# Editing a minibinder against an SbtR-like protein

A tryptophan in a loop, a few residues beyond a helix bearing histidine, methionine and phenylalanine side chains, was the landmark of this site. The target was the transcriptional regulator SbtR-like C-terminal domain-containing protein from Actinomycetes, and the binder was an 83-residue design with four helices.

Target sequence: MVRPVAGWVRRPISPPGHTGRWAESARRTAIDAEDPWAALTDFYQQALTGYARHRAMMENFALTWSVPDLDGIRQLRLVIEELCARAGAAGLLRPGVTTDDLLLLLLSLGHAVQITDECGPQMWNRLLRISLDGLRADHREPLPTDAAPDNVSRSLHK

Starting binder: MSESAFGFFTLFVLAYMYFQKASADEDLDPEEIRELFKEAMRQVLEENPEIRESFLKKLSEEELEEMIEQMAEQFAKEEEEAQ

Predicted starting complex, target first:
């Protein structure tokens, strides 16, 4: 089994400990990670929920602490790549969906969160559900021909 | 999104997902929320050295720890207000 590069899909290797709630919560997380489709959809749901709830904090800290951003986008892509690979290997992902499709989708939904901020979460949650349903393996219509790999990352780099 | 926003976005999202799964079905007080999210950020940085090194290009290790402490404090405040 290929180890994930991000911690939320990784099973904890620590035994349940005497440290209380942290150890027990990590054990619950490991159990939930066994479903590749749920892992993919939970990533989107929780990433966007957290962004919507904490957007102002993140923007203020980004201005205050002025750190380079290129390695962050690479790590995000690797996370998405692992989720994509797991769902695809399980036959749950629509044929032809790529890591770049999923990365662009996440960034686009983040923008939707931003522009619907005052409307509450129902509008961007609706778009999220529509998008995730479009990724399911049971779609019959083929996607347009794939673009060259890594185009999203290259576009952001300029 | 600004250049630095992707770095914070990635750290935050990974830590938030860890926090959400670790805190599921728990009724945590603000100090517990702060400590758990702080540990989540530390674990994300430990597991993702490229993210950690990205921050260390501009920050000392002491400044990175200060950032983590401040983010956890603000996160706990915002989580309390959302409840």
């Amino acid at each position: 089994m290929v180890r994930p590069v991000a911690g939320w899909v990784r099973r904890p290797i620590s035994p349940p400990g005497h440290t209380g709630r942290w150890a027990e919560s990590a054990r619950r997380t490991a159990i939930d990670a066994e479903d590749p489709w749920a892992a993919l959809t939970d990533f989107y749901q929780q990433a966007l929920t957290g962004y919507a709830r904490h957007r102002a904090m993140m923007e203020n800290f980004a201005l205050t602490w002025s750190v380079p951003d290129l390695d962050g986008i690479r790590q995000l892509r690797l996370v998405i790549e692992e989720l994509c690979a797991r769902a695809g290997a399980a036959g749950l992902l629509r044929p032809g969906v790529t890591t770049d499709d999923l990365l662009l989708l996440l960034l686009s939904l983040g923008h939707a969160v931003q522009i619907t901020d005052e409307c509450g979460p129902q509008m961007w949650n609706r778009l999220l559900r529509i998008s995730l349903d479009g990724l399911r393996a049971d779609h019959r219509e083929p996607l347009p021909t794939d673009a060259a790999p890594d185009n999203v990352s290259r576009s952001l780099h300029k | 999104m600004s250049e630095s926003a992707f770095g914070f976005f990635t750290l935050f999202v990974l830590a938030y997902m860890y926090f959400q799964k670790a805190s599921a079905d728990e009724d945590l007080d603000p100090e517990e929320i702060r400590e758990l999210f702080k540990e989540a950020m530390r674990q994300v940085l430990e597991e993702n050295p490229e993210i950690r090194e990205s921050f260390l290009k501009k920050l000392s290790e002491e400044e990175l720890e200060e950032m983590i402490e401040q983010m956890a404090e603000q996160f706990a405040k915002e989580e309390e207000e959302a409840q």

Structures and effects alike came from computer predictions, and none was measured. Each mutant was made from, and compared with, the best design so far, called the parent sequence. Edited residues belong to the binder, and the partners they touch belong to the target.

1. The first mutant had arginine in place of Ala5, tyrosine in place of Glu50 and methionine in place of Lys57. In helix 3, Glu50 had formed a salt bridge with target Arg74 and a hydrogen bond with Gln75; Ala5 and Lys57 had only grazed the target. Predicted affinity hardly changed. Tyr50 lay against Gln75 without either polar link, suggesting that those links were replaceable.

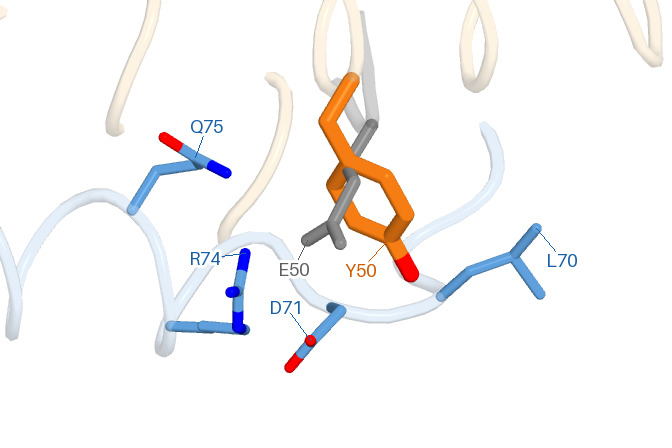
Tyrosine (orange) in place of Glu50 (gray), with target residues including Arg74 and Gln75 (blue). Dashes in these pictures mark polar contacts in a single prediction; the text goes by what most predictions agree on, which may be fewer bonds.

2. Glutamine went in place of Glu32, methionine in place of Glu39 and asparagine in place of Lys57. Only Glu39, in helix 2, had made firm contact, with target Trp22. The edits were predicted to be harmless. None of the new side chains held a steady contact, so the old ones had probably contributed little.

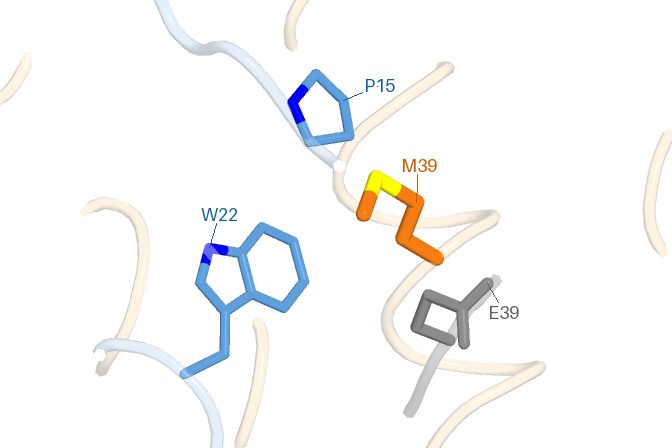
Methionine in place of Glu39, with target Pro15 and Trp22.

3. This mutant carried methionine in place of Lys21, which had rested on target Thr29, and phenylalanine in place of Leu36, which had met Trp22. The modelled interaction stayed about as strong, and the starting binder remained the parent sequence. Phe36 touched Pro15 instead, while Met21 kept Thr29, a contact that apparently needed no charge.

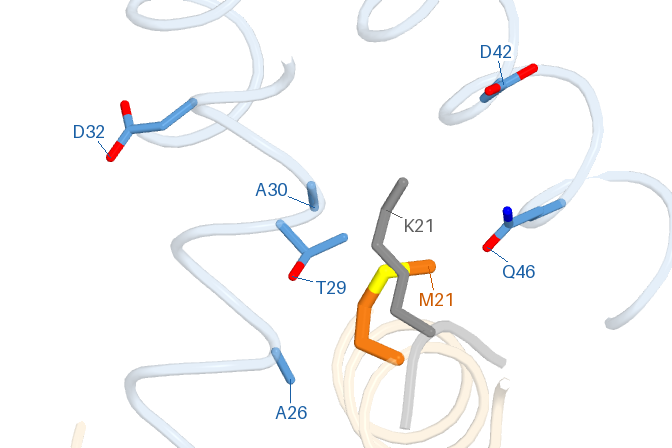
Methionine in place of Lys21, with target Ala26, Thr29 and Ala30.

4. Tryptophan was put in place of both Phe9 and Glu78, and glutamine in place of Glu26. Phe9, in helix 1, had nestled against target Tyr51 and Leu76, Glu78 had hydrogen-bonded to His54, and Glu26 had paired with Arg21. Predicted affinity decreased sharply. Trp9 left Leu76 and reached Met58, Leu106 and Leu107, and both glutamates' polar links vanished. Excess bulk or those lost links could have been responsible.

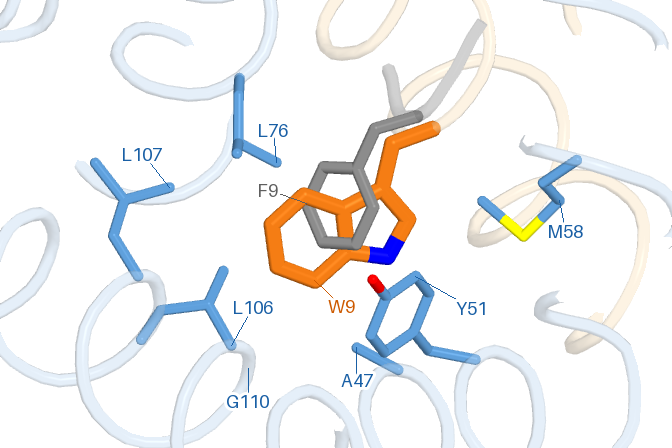
Tryptophan in place of Phe9, with target Tyr51, Met58, Leu76, Leu106 and Leu107.

5. Next came glutamine in place of Met17, isoleucine in place of Tyr18 and glycine in place of Lys58. Met17 had touched target Trp8 and Phe43, Tyr18 had leaned on Trp22, and Lys58 on Pro68. The mutant was predicted to bind more tightly and became the parent sequence. Ile18 found Val9, and binder Tyr16 gained a hydrogen bond to Arg53, but Gln17 and Gly58 made only glancing contacts. These changes did not clearly explain the gain.

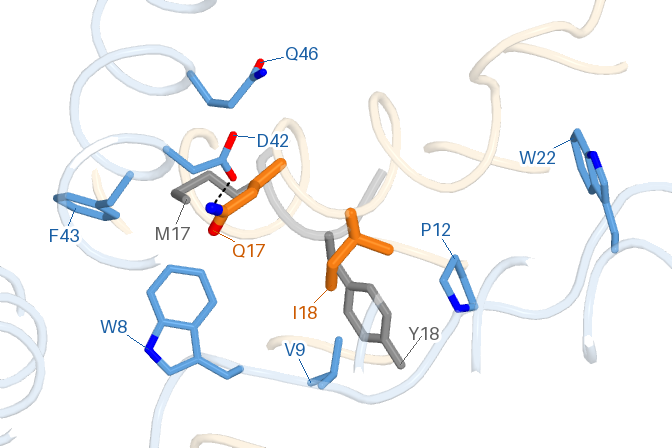
Glutamine in place of Met17 and isoleucine in place of Tyr18, with target Trp8, Val9, Trp22 and Phe43.

6. The edits were serine in place of Phe12, proline in place of Tyr16 and tyrosine in place of Phe75. Phe12 had covered target Gly50, His54, Met57 and Met58; Tyr16 had lain along Gln46, Thr49 and Gly50 while bonding to Arg53; Phe75 had adjoined His54. The modelled interaction got much weaker. Tyr75 kept His54, but Ser12 retained only Met58, Pro16 had no steady partner, and the binder shifted. Losing the aromatic rings probably stripped away hydrophobic packing, and proline may have distorted helix 1.

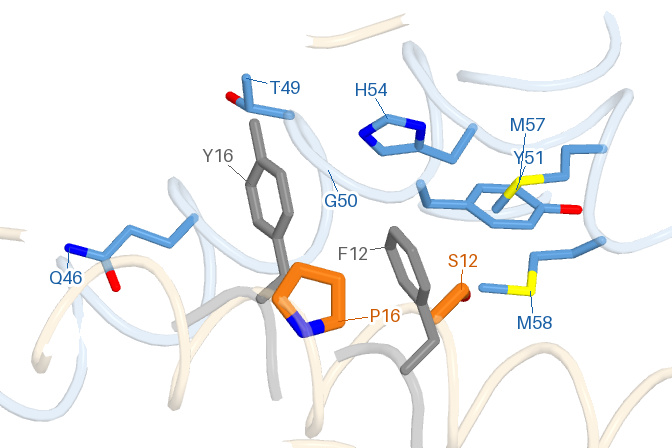
Serine in place of Phe12 and proline in place of Tyr16, with target Gln46, Gly50, His54 and Met58.

7. Tyrosine stood in place of Glu47, leucine in place of Met71 and methionine in place of Gln74. Glu47 had lacked a steady partner, whereas the other two, in helix 4, had touched target Phe61. Together the edits were predicted to diminish binding. Tyr47 reached target Gly7, and Leu71 and Met74 each met Met57 and Phe61, so the contacts offered no evident cause.

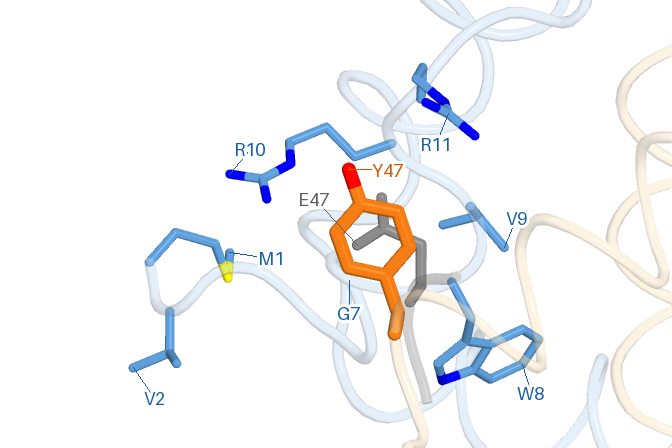
Tyrosine in place of Glu47, with target Gly7, Trp8 and Arg11.

8. This mutant had phenylalanine in place of Lys57, isoleucine in place of Gln74 and serine in place of Glu79. Lys57 had sat near the like charge of target Arg74, and Gln74 against Met57 and Phe61. Glu79 had formed a salt bridge with Arg53 and both hydrogen-bonded to and pressed against His54. The combination was predicted to be harmful. Phe57 gained Pro68 and Leu70 and Ile74 kept the old partners, but Ser79 scarcely reached His54, making that shortened side chain the likeliest cause.

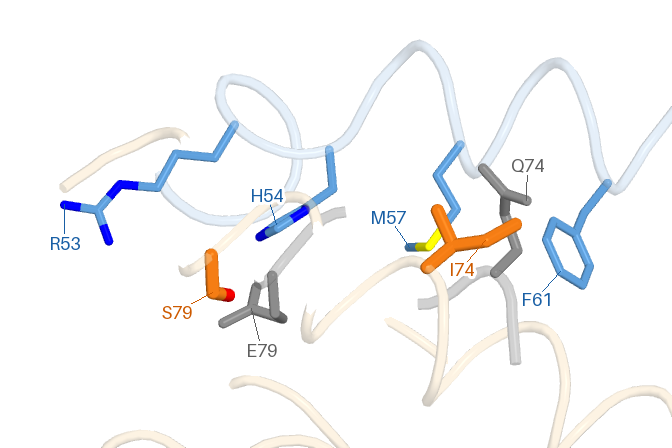
Isoleucine in place of Gln74 and serine in place of Glu79, with target Arg53, His54, Met57 and Phe61.

9. Tyrosine went in place of both Phe55 and Glu79, and glutamine in place of Glu78. Phe55 had touched target Val67, both glutamates had bonded to His54, and Glu79 had also paired with Arg53. Predicted affinity held roughly level. Tyr55 added Leu70, Gln78 preserved its hydrogen bond, and Tyr79 lay against His54. Set beside the serine result, this suggested that contact with His54 mattered more at position 79 than the salt bridge.

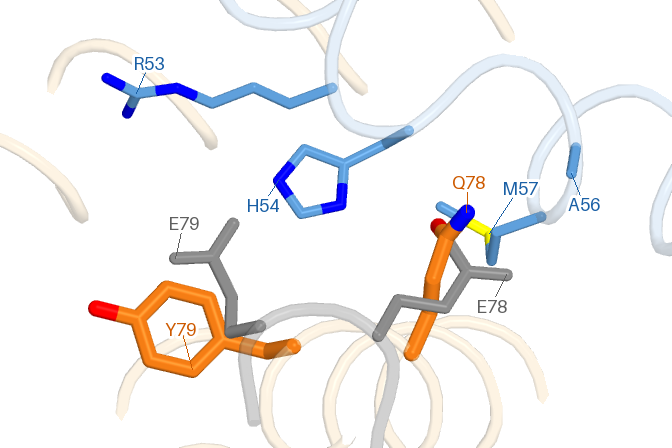
Glutamine in place of Glu78 and tyrosine in place of Glu79, with target Arg53, His54 and Met57.

10. Glutamate in place of Phe8 accompanied arginine in place of Glu66 and glutamine in place of Glu78. Phe8 had sat among target Phe61, Ala62, Trp65 (the loop tryptophan) and Val67; Glu66 had touched Trp65, and Glu78 His54 and Met57. The mutant was predicted to bind far more weakly. Arg66 kept Trp65, Gln78 touched His54 without a hydrogen bond, and Glu8 merely skimmed its surroundings. Since Gln78 had been tolerated in mutant 9, the likely fault was a charge replacing a ring in a hydrophobic patch.

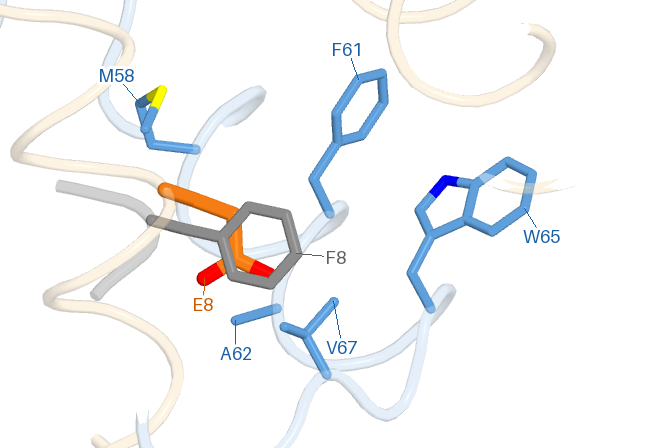
Glutamate in place of Phe8, with target Phe61, Ala62, Trp65 and Val67.

11. Phenylalanine was put in place of Tyr16, aspartate in place of Glu26 and valine in place of Gln74. Tyr16 had bonded to target Arg53, Gln74 had met Met57 and Phe61, and Glu26 by now had no steady partner. The edits were predicted to be harmless. Val74 kept the same neighbours, and Asp26 brushed Arg21 and Trp22. Phe16 lost the hydrogen bond but still covered Gln46, Thr49 and Gly50, implying that the ring counted for more than its hydroxyl.

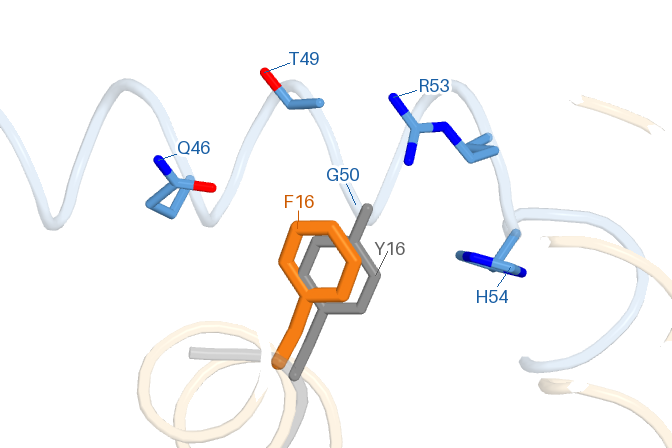
Phenylalanine in place of Tyr16, with target Gln46, Thr49, Gly50 and Arg53.

12. Here glutamate stood in place of Tyr16, proline in place of Ala22 and aspartate in place of Glu78. Tyr16 had spanned the target helix from Gln46 to Arg53, Ala22 had grazed Trp22, and Glu78 had engaged His54 and Met57. Predicted affinity decreased greatly. Asp78 held His54 but lost Met57, Glu16 hardly reached Gln46 and Gly50, and Pro22 made no lasting contact. As in mutant 6, the missing ring was a plausible cause, though again inseparable from a proline in helix 1.

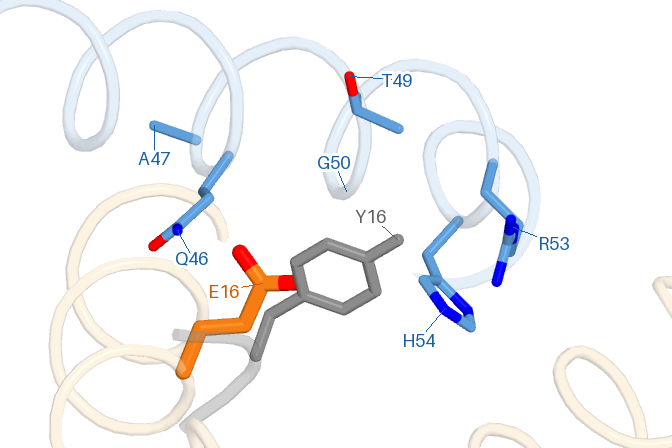
Glutamate in place of Tyr16, with target Gln46, Gly50 and Arg53.

13. The edits were lysine in place of Glu3, alanine in place of Gly7 and glutamine in place of Glu63. Glu3 had touched target Leu70 and hydrogen-bonded to His157; Gly7 had lightly met Asp69 and Gly72, and Glu63 had skimmed Trp65. The set was predicted to boost binding and entered the parent sequence. Lys3 lay along Pro68 and Leu70, Ala7 against Val67 and Gln63 against Trp65, while binder Ser4 formed a backbone-to-backbone hydrogen bond with Val67. A closer fit to this target loop probably helped, as might alanine's preference for helices.

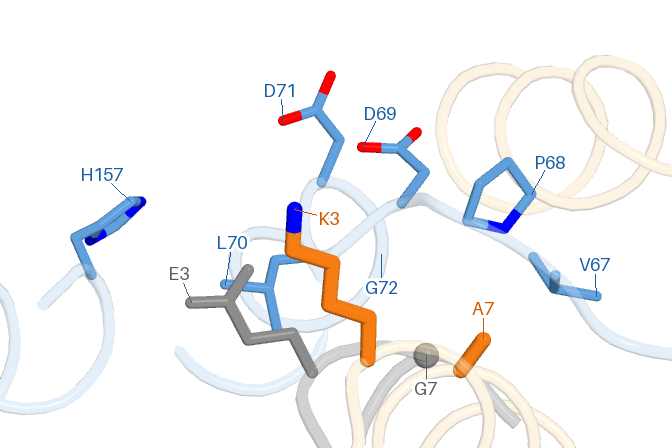
Lysine in place of Glu3 and alanine in place of Gly7, with target Val67, Pro68, Leu70 and His157.

14. Leucine went in place of Phe6 and tyrosine in place of Phe8. Phe6 had contacted target Leu70, Ile73, Leu107 and Leu156, and Phe8 had faced Phe61, Ala62 and Trp65. The modelled interaction got stronger, and both edits were carried forward. Leu6 kept only Leu70 and Leu156. Tyr8 preserved the ring's contacts, added Val67 and hydrogen-bonded to the Trp65 backbone. That pairing of packing with a polar anchor may explain the gain, although neither edit was tested alone.

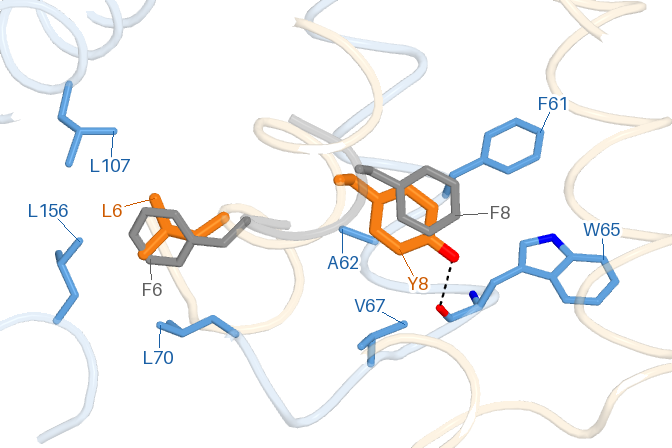
Tyrosine in place of Phe8 and leucine in place of Phe6, with target Phe61, Trp65, Val67, Leu70 and Leu156.

15. This mutant carried arginine in place of Glu39, which had brushed target Ile13, and histidine in place of Leu59, a loop residue that had rested on Trp65 and Val67. Predicted affinity was essentially unchanged, and the parent sequence stood. Arg39 had no steady partner and His59 kept only Trp65, so the lost contacts seemed dispensable.

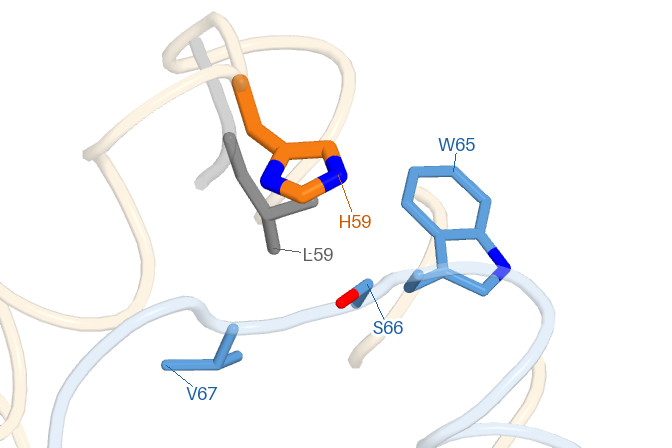
Histidine in place of Leu59, with target Trp65, Ser66 and Val67.

The best design combined the edits of mutants 5, 13 and 14. It was predicted to bind far more tightly than the starting binder, with a confidently modelled interface.

Final binder: MSKSALAYFTLFVLAYQIFQKASADEDLDPEEIRELFKEAMRQVLEENPEIRESFLKGLSEEQLEEMIEQMAEQFAKEEEEAQ

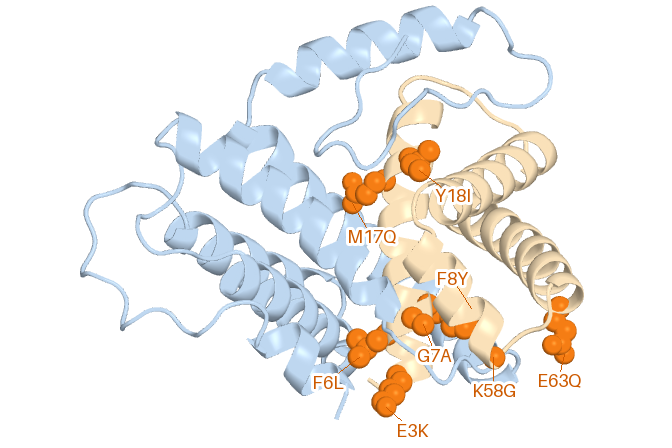
The final complex, with the target pale blue, the binder pale orange and side chains that differ from the start as orange spheres.

The predictions favored an interface carried by binder helix 1. It offered tyrosine at 8 for target Phe61 and Trp65, phenylalanine at 9 for Tyr51 and nearby leucines, phenylalanine at 12 for His54, Met57 and Met58, and either ring at 16 for Gln46 and Gly50. Binder Lys3, Ser4, Leu6, Ala7 and Gln63 fitted the target loop from Trp65 to Leu70, while binder Gln17 bonded to the Phe43 backbone and Ile18 met Ile13. In helix 4, the predictions favored a hydrogen-bonding side chain at 78 and one long enough at 79 to reach target His54.

They disfavored mutants with a charge at binder position 8, tryptophans at 9 and 78, rings removed from 12 or 16, serine at 79, or proline within helix 1. Because the edits always came in groups, each of these preferences remained an inference.